The target is an HTH cro/C1-type domain-containing protein from Candidatus Peregrinibacteria, possibly a single domain of it.

Target sequence: MGILVKKVAKNLKELRKQRGITQEEAADLCEMEYKQYQRYESNTLKDMRLSSIEKLAKGFGIEPSDLFAA

Starting antibody Fv, numbered sequentially along each chain: VH: QVQLQESGPGLVKPSETLSLTCTVSGGSENIRGVSWIRQPPGKGLEWIGYIRRSGRAFYNPSLKSRVTISVDTAKNQFSLNLNSVTAADTAVYYCARDYLLKSKDGARSDVLDVWGQGTPVTVSS VL: DIVMTQSPLSLPVTPGEPASMSCRSSQSLLNILGTNQLDWYLQKPGQSPQLLIYLASERFSGVSDRFSGSGSGTNFTLKISRVEAEDVGVYYCMQGIELYRTFGPGTKVDIK

All structures and outcomes here come from prediction, and none has been measured.

## Trial 1: heavy V34W

For the heavy V34W variant, we'd expect binding on par with that of the template, the best design so far. Neither valine nor the much larger tryptophan keeps contact with the target from this CDR-H1 position. Nearby, heavy R32 takes over heavy R52's hydrogen bond to the target's G59 backbone and approaches the like-charged target R19. The edit is not kept.

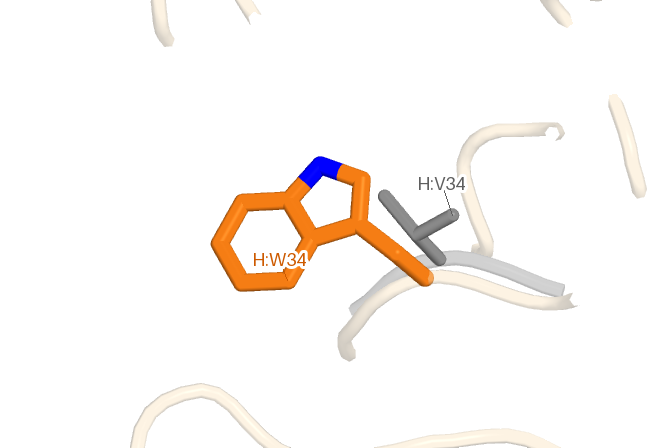
Heavy V34W, with no target residue close enough to draw; close-ups show old side chains in gray, new ones in orange and target residues in blue. Throughout, dashed lines are the polar contacts of just the one model drawn; the text goes by what most predictions agree on, which may be fewer bonds.

## Trial 2: light I97N

Light I97N — predicted call: far worse. In CDR-L3, the isoleucine only grazes the target's Q18 and R19, yet with asparagine the complex cannot be placed reliably. Such slight contact does not explain the loss, though a hydrophobic side chain may help shape the loop. Isoleucine stays.

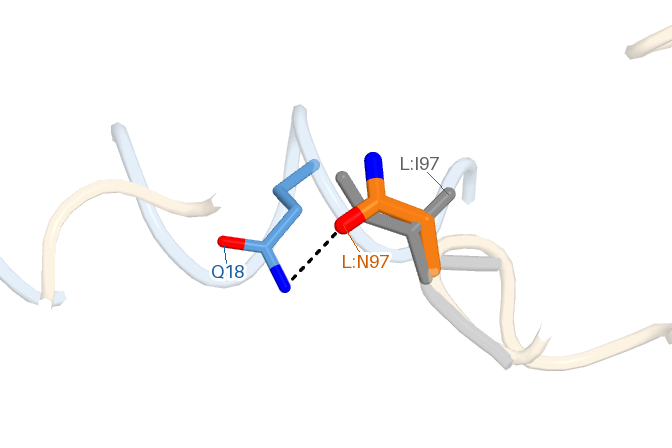
Light I97N beside the target's Q18.

## Trial 3: light G96Y

The binder with light G96Y is predicted to bind far less avidly than the template. This CDR-L3 glycine hydrogen-bonds through its backbone to the target's R19, while the variant has no dependable binding mode. Glycine takes little room and allows unusual backbone angles, and tyrosine may forfeit either advantage. The edit is dropped.

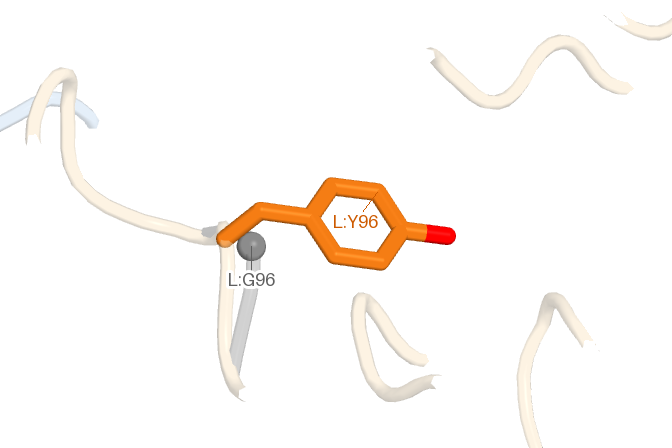
Light G96Y laid onto the template's pose, with no target residue close enough to draw.

## Trial 4: light I97W

Applied to the template, light I97W is predicted to strongly disfavor binding. Isoleucine's glancing contact with the target's Q18 and R19 again gives way to an uncertain arrangement. Hydrophobicity alone seems insufficient here, perhaps because the indole ring is too large. The template is unchanged.

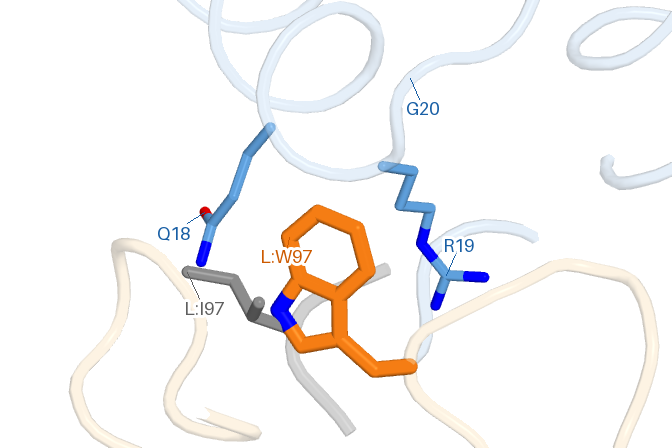
Light I97W with the target's Q18, R19 and G20.

## Trial 5: heavy R52Y

For the heavy R52Y variant, we'd expect binding to be far weaker than the template's. From CDR-H2, the arginine hydrogen-bonds to the backbone of the target's G59, at the end of a helix. With tyrosine, no convincing complex emerges. A rigid ring may fit poorly where a flexible chain can reach the backbone. Arginine is retained.

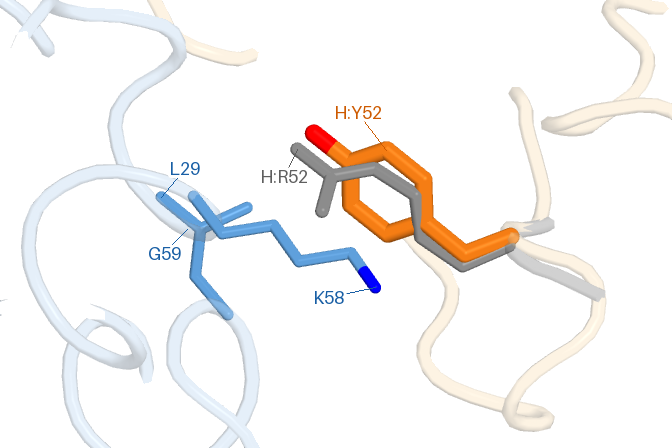
Heavy R52Y laid onto the template's pose, with the target's L29, K58 and G59.

## Trial 6: light L99V

Light L99V — predicted call: no difference. Both residues form a backbone-to-backbone hydrogen bond from CDR-L3 to the target's R19 and rest against its I21, and valine also leans on R19. The smaller aliphatic side chain apparently preserves what matters. Leucine stays.

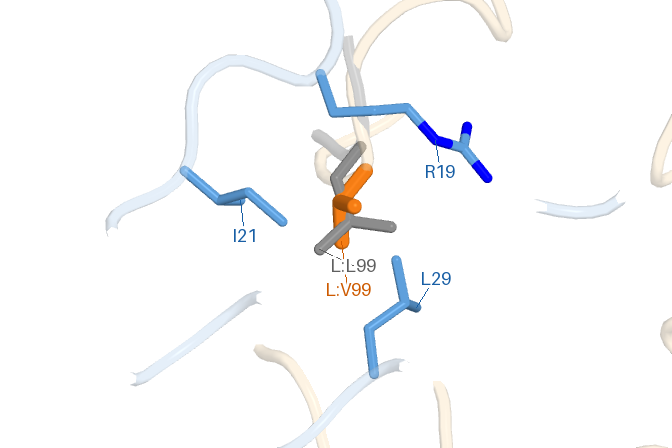
Light L99V with the target's R19, I21 and L29.

## Trial 7: light I97L

The binder with light I97L should, by prediction, bind more avidly than the template. Where isoleucine only brushed the target, leucine settles against Q18 and its backbone hydrogen-bonds to R19. Leucine keeps the size and hydrophobicity that asparagine and tryptophan depart from, but branches farther from the backbone, which may let the loop sit closer. This variant becomes the template.

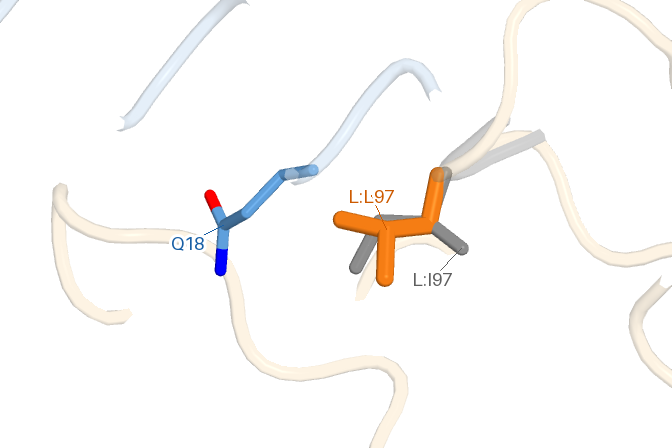
Light I97L beside the target's Q18.

## Trial 8: light E98R

Applied to the template, light E98R is predicted to favor binding. The CDR-L3 glutamate lies against the target's R19 without forming a salt bridge. Arginine keeps that contact, extends it to Q18 and hydrogen-bonds to the Q18 backbone. Net charge would argue against arginine beside R19, so the likelier benefit is a long donor reaching a backbone carbonyl near the helix end. The edit is carried forward.

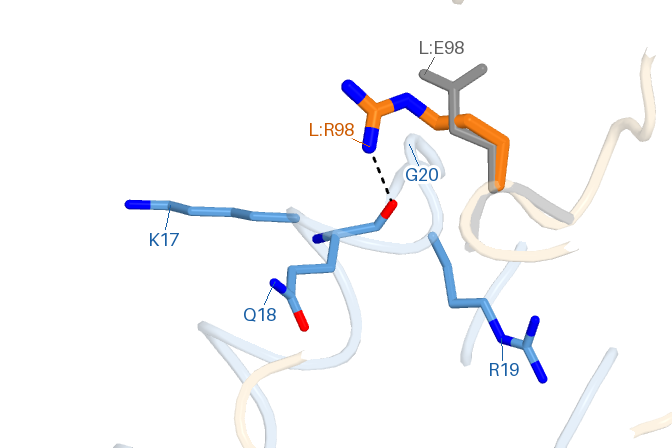
Light E98R with the target's K17, Q18, R19 and G20.

## Trial 9: light R98Q

For the light R98Q variant, we'd expect binding to be weaker than the template's. Glutamine touches the target's R19, as glutamate did, but loses both the packing and the hydrogen bond at Q18. Light L33 also slips off the target's I62. This suggests that arginine offers more than the removal of a negative charge, probably through its reach. Arginine stays.

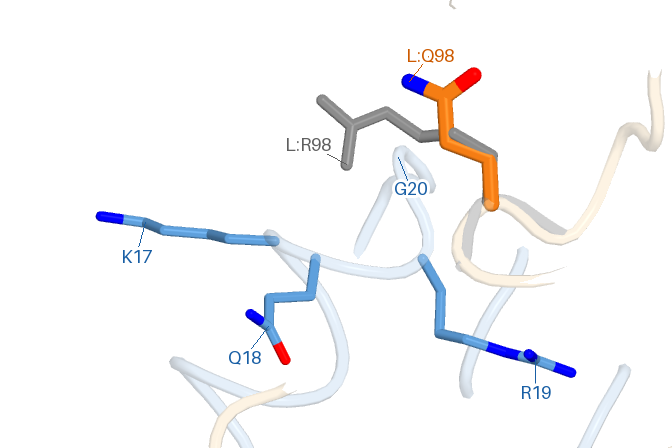
Light R98Q with the target's K17, Q18, R19 and G20.

## Trial 10: light L30V

Light L30V — predicted call: no difference. This CDR-L1 position hydrogen-bonds to the target's Q18 through its backbone, which valine does too. Heavy R32 loses its bond to the target's K58 backbone and light L33 leaves the target's I62, without evident cost. The edit is not adopted.

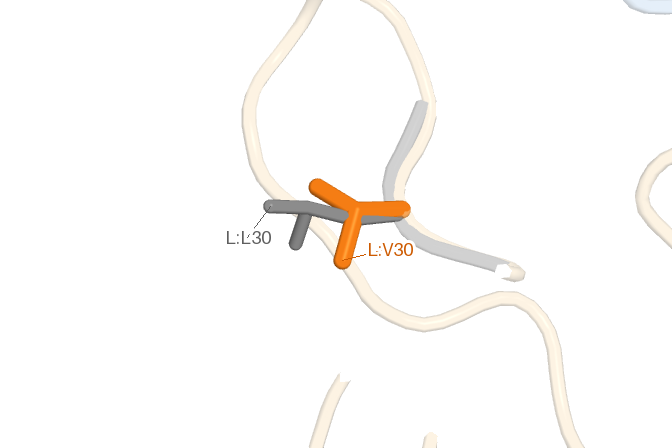
Light L30V, with no target residue close enough to draw.

## Trial 11: light N31Q

The binder with light N31Q is expected to bind more avidly than the template. The CDR-L1 asparagine just skims the target's Q18, whereas glutamine lies against L15 on the same helix. Its extra methylene plausibly brings a hydrophobic surface within reach while preserving the amide. The edit joins light I97L/E98R in the template.

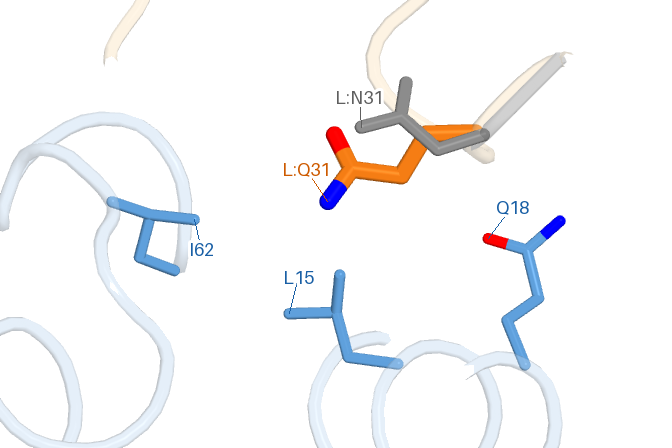
Light N31Q with the target's L15, Q18 and I62.

## Trial 12: light L97A

Applied to the template, light L97A is predicted to strongly disfavor binding. Leucine presses on the target's Q18 and bonds to R19 through its backbone. Alanine has the same backbone atoms, yet the complex no longer takes a reliable shape. Together with asparagine and tryptophan, it points to a need for a medium-sized aliphatic side chain. Leucine is retained.

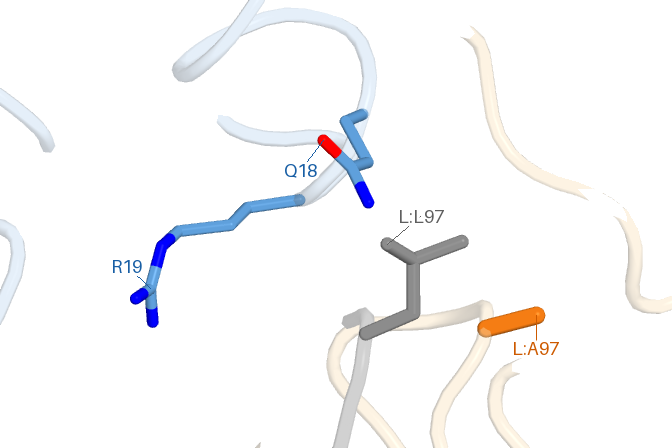
Light L97A with the target's Q18 and R19.

## Trial 13: heavy G106H

For the heavy G106H variant, we'd expect binding on par with the template's. Glycine and histidine alike make only marginal contact from CDR-H3 with the target's E63, so the ring seems to find room but no useful partner. Heavy S54 stops nestling against the target's E31. Glycine stays.

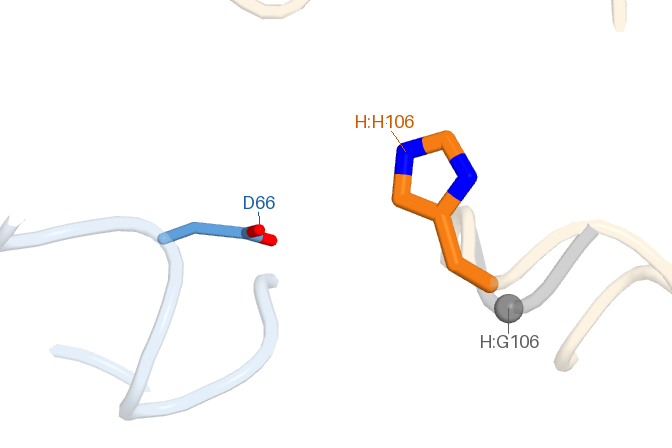
Heavy G106H near the target's D66.

## Trial 14: heavy D110V

Heavy D110V — predicted call: worse. This CDR-H3 aspartate forms a salt bridge with the target's R19 in the starting design, but in the template it only grazes R19 and G61. Valine keeps just the faint G61 contact, and heavy S54 loses its packing with the target's E31. These small changes leave the cause unclear, though a negative charge near R19 may still help. The edit is dropped.

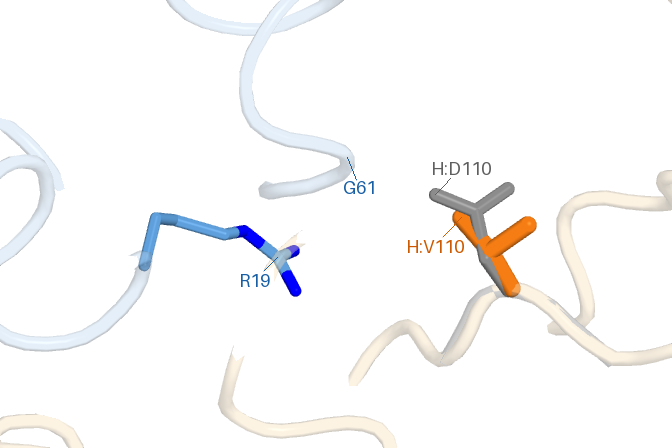
Heavy D110V with the target's R19 and G61.

## Trial 15: light Y100H

The binder with light Y100H is predicted to bind about as avidly as the template. The CDR-L3 tyrosine rests on the target's I21 and hydrogen-bonds to E25, while histidine holds no lasting contact. Light L97 also loses its backbone bond to the target's R19, and light L99 its contact with the target's L29. The contacts do not explain why these losses are tolerated. Tyrosine stays.

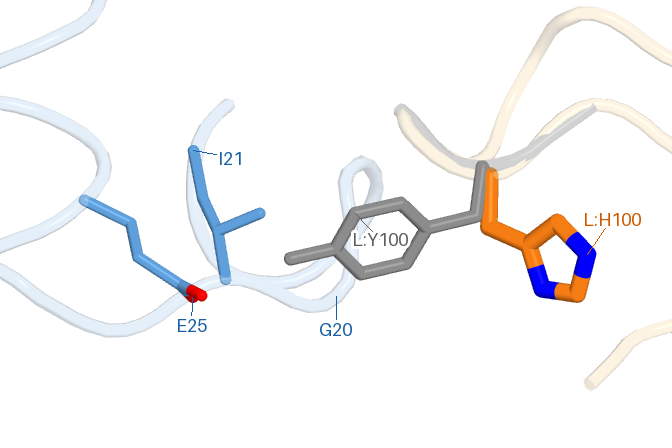
Light Y100H with the target's G20, I21 and E25.

## Trial 16: heavy R52Q

Applied to the template, heavy R52Q is predicted to be binding-neutral. Arginine now hydrogen-bonds to the backbone of the target's L29 and G59, and glutamine keeps only the bond to L29. Heavy D110 regains its salt bridge with the target's R19, while heavy S54 and light L99 lose packing with the target's E31 and L29, respectively. Set beside tyrosine, glutamine suggests that a flexible donor matters more here than positive charge. The template is unchanged.

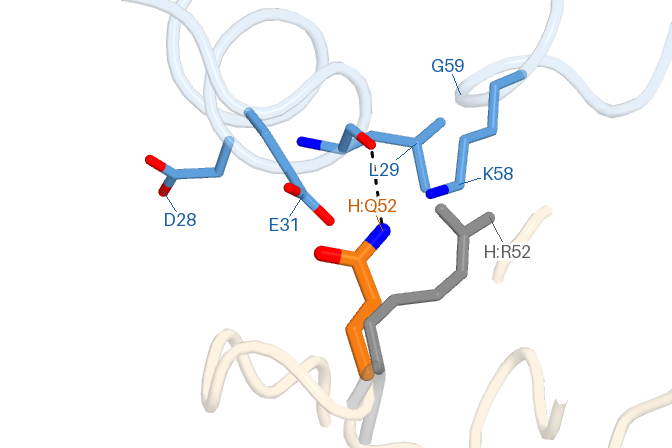
Heavy R52Q with the target's D28, L29, E31, K58 and G59.

## The best design

The best design carries light N31Q/I97L/E98R. It is predicted to bind far better than the starting design, with a confidently modelled interface.

Final sequence: VH: QVQLQESGPGLVKPSETLSLTCTVSGGSENIRGVSWIRQPPGKGLEWIGYIRRSGRAFYNPSLKSRVTISVDTAKNQFSLNLNSVTAADTAVYYCARDYLLKSKDGARSDVLDVWGQGTPVTVSS VL: DIVMTQSPLSLPVTPGEPASMSCRSSQSLLQILGTNQLDWYLQKPGQSPQLLIYLASERFSGVSDRFSGSGSGTNFTLKISRVEAEDVGVYYCMQGLRLYRTFGPGTKVDIK

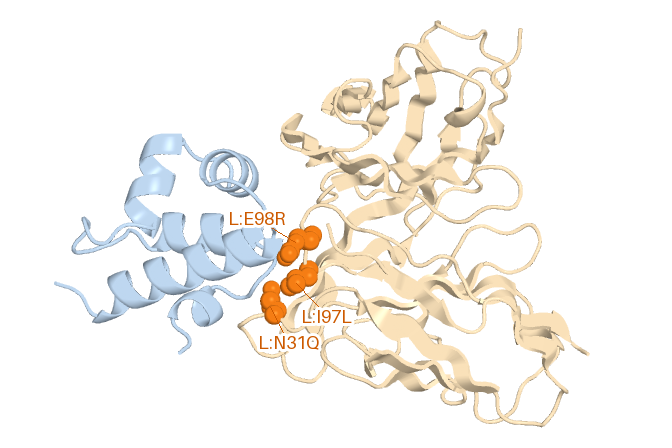
The whole final complex, with the target in pale blue, the binder in pale orange and the side chains that differ from the start as orange spheres.

## What this target wants

The predictions favor a close light-chain fit around the target's helix from E14 to R19. They prefer leucine at light 97 against Q18, arginine at light 98 reaching the Q18 backbone, and glutamine at light 31 against L15. Backbone hydrogen bonds from light 30, 32, 96, 97 and 99 hold Q18 and R19, and either leucine or valine serves at light 30 and 99.

On the heavy chain, the predictions favor a flexible donor, arginine or glutamine, at 52 and aspartate over valine at 110. Other modelled contacts go untested by edits. Heavy R56 and R108 form salt bridges with the target's D28 and E63, heavy F58 covers its D28 and L29, and light I32 and L33 meet its L15 and I62.

The predictions argue most strongly against tyrosine at light 96 or heavy 52, and against tiny, polar or bulky residues at light 97. Added bulk at heavy 34 or 106 brings no expected gain.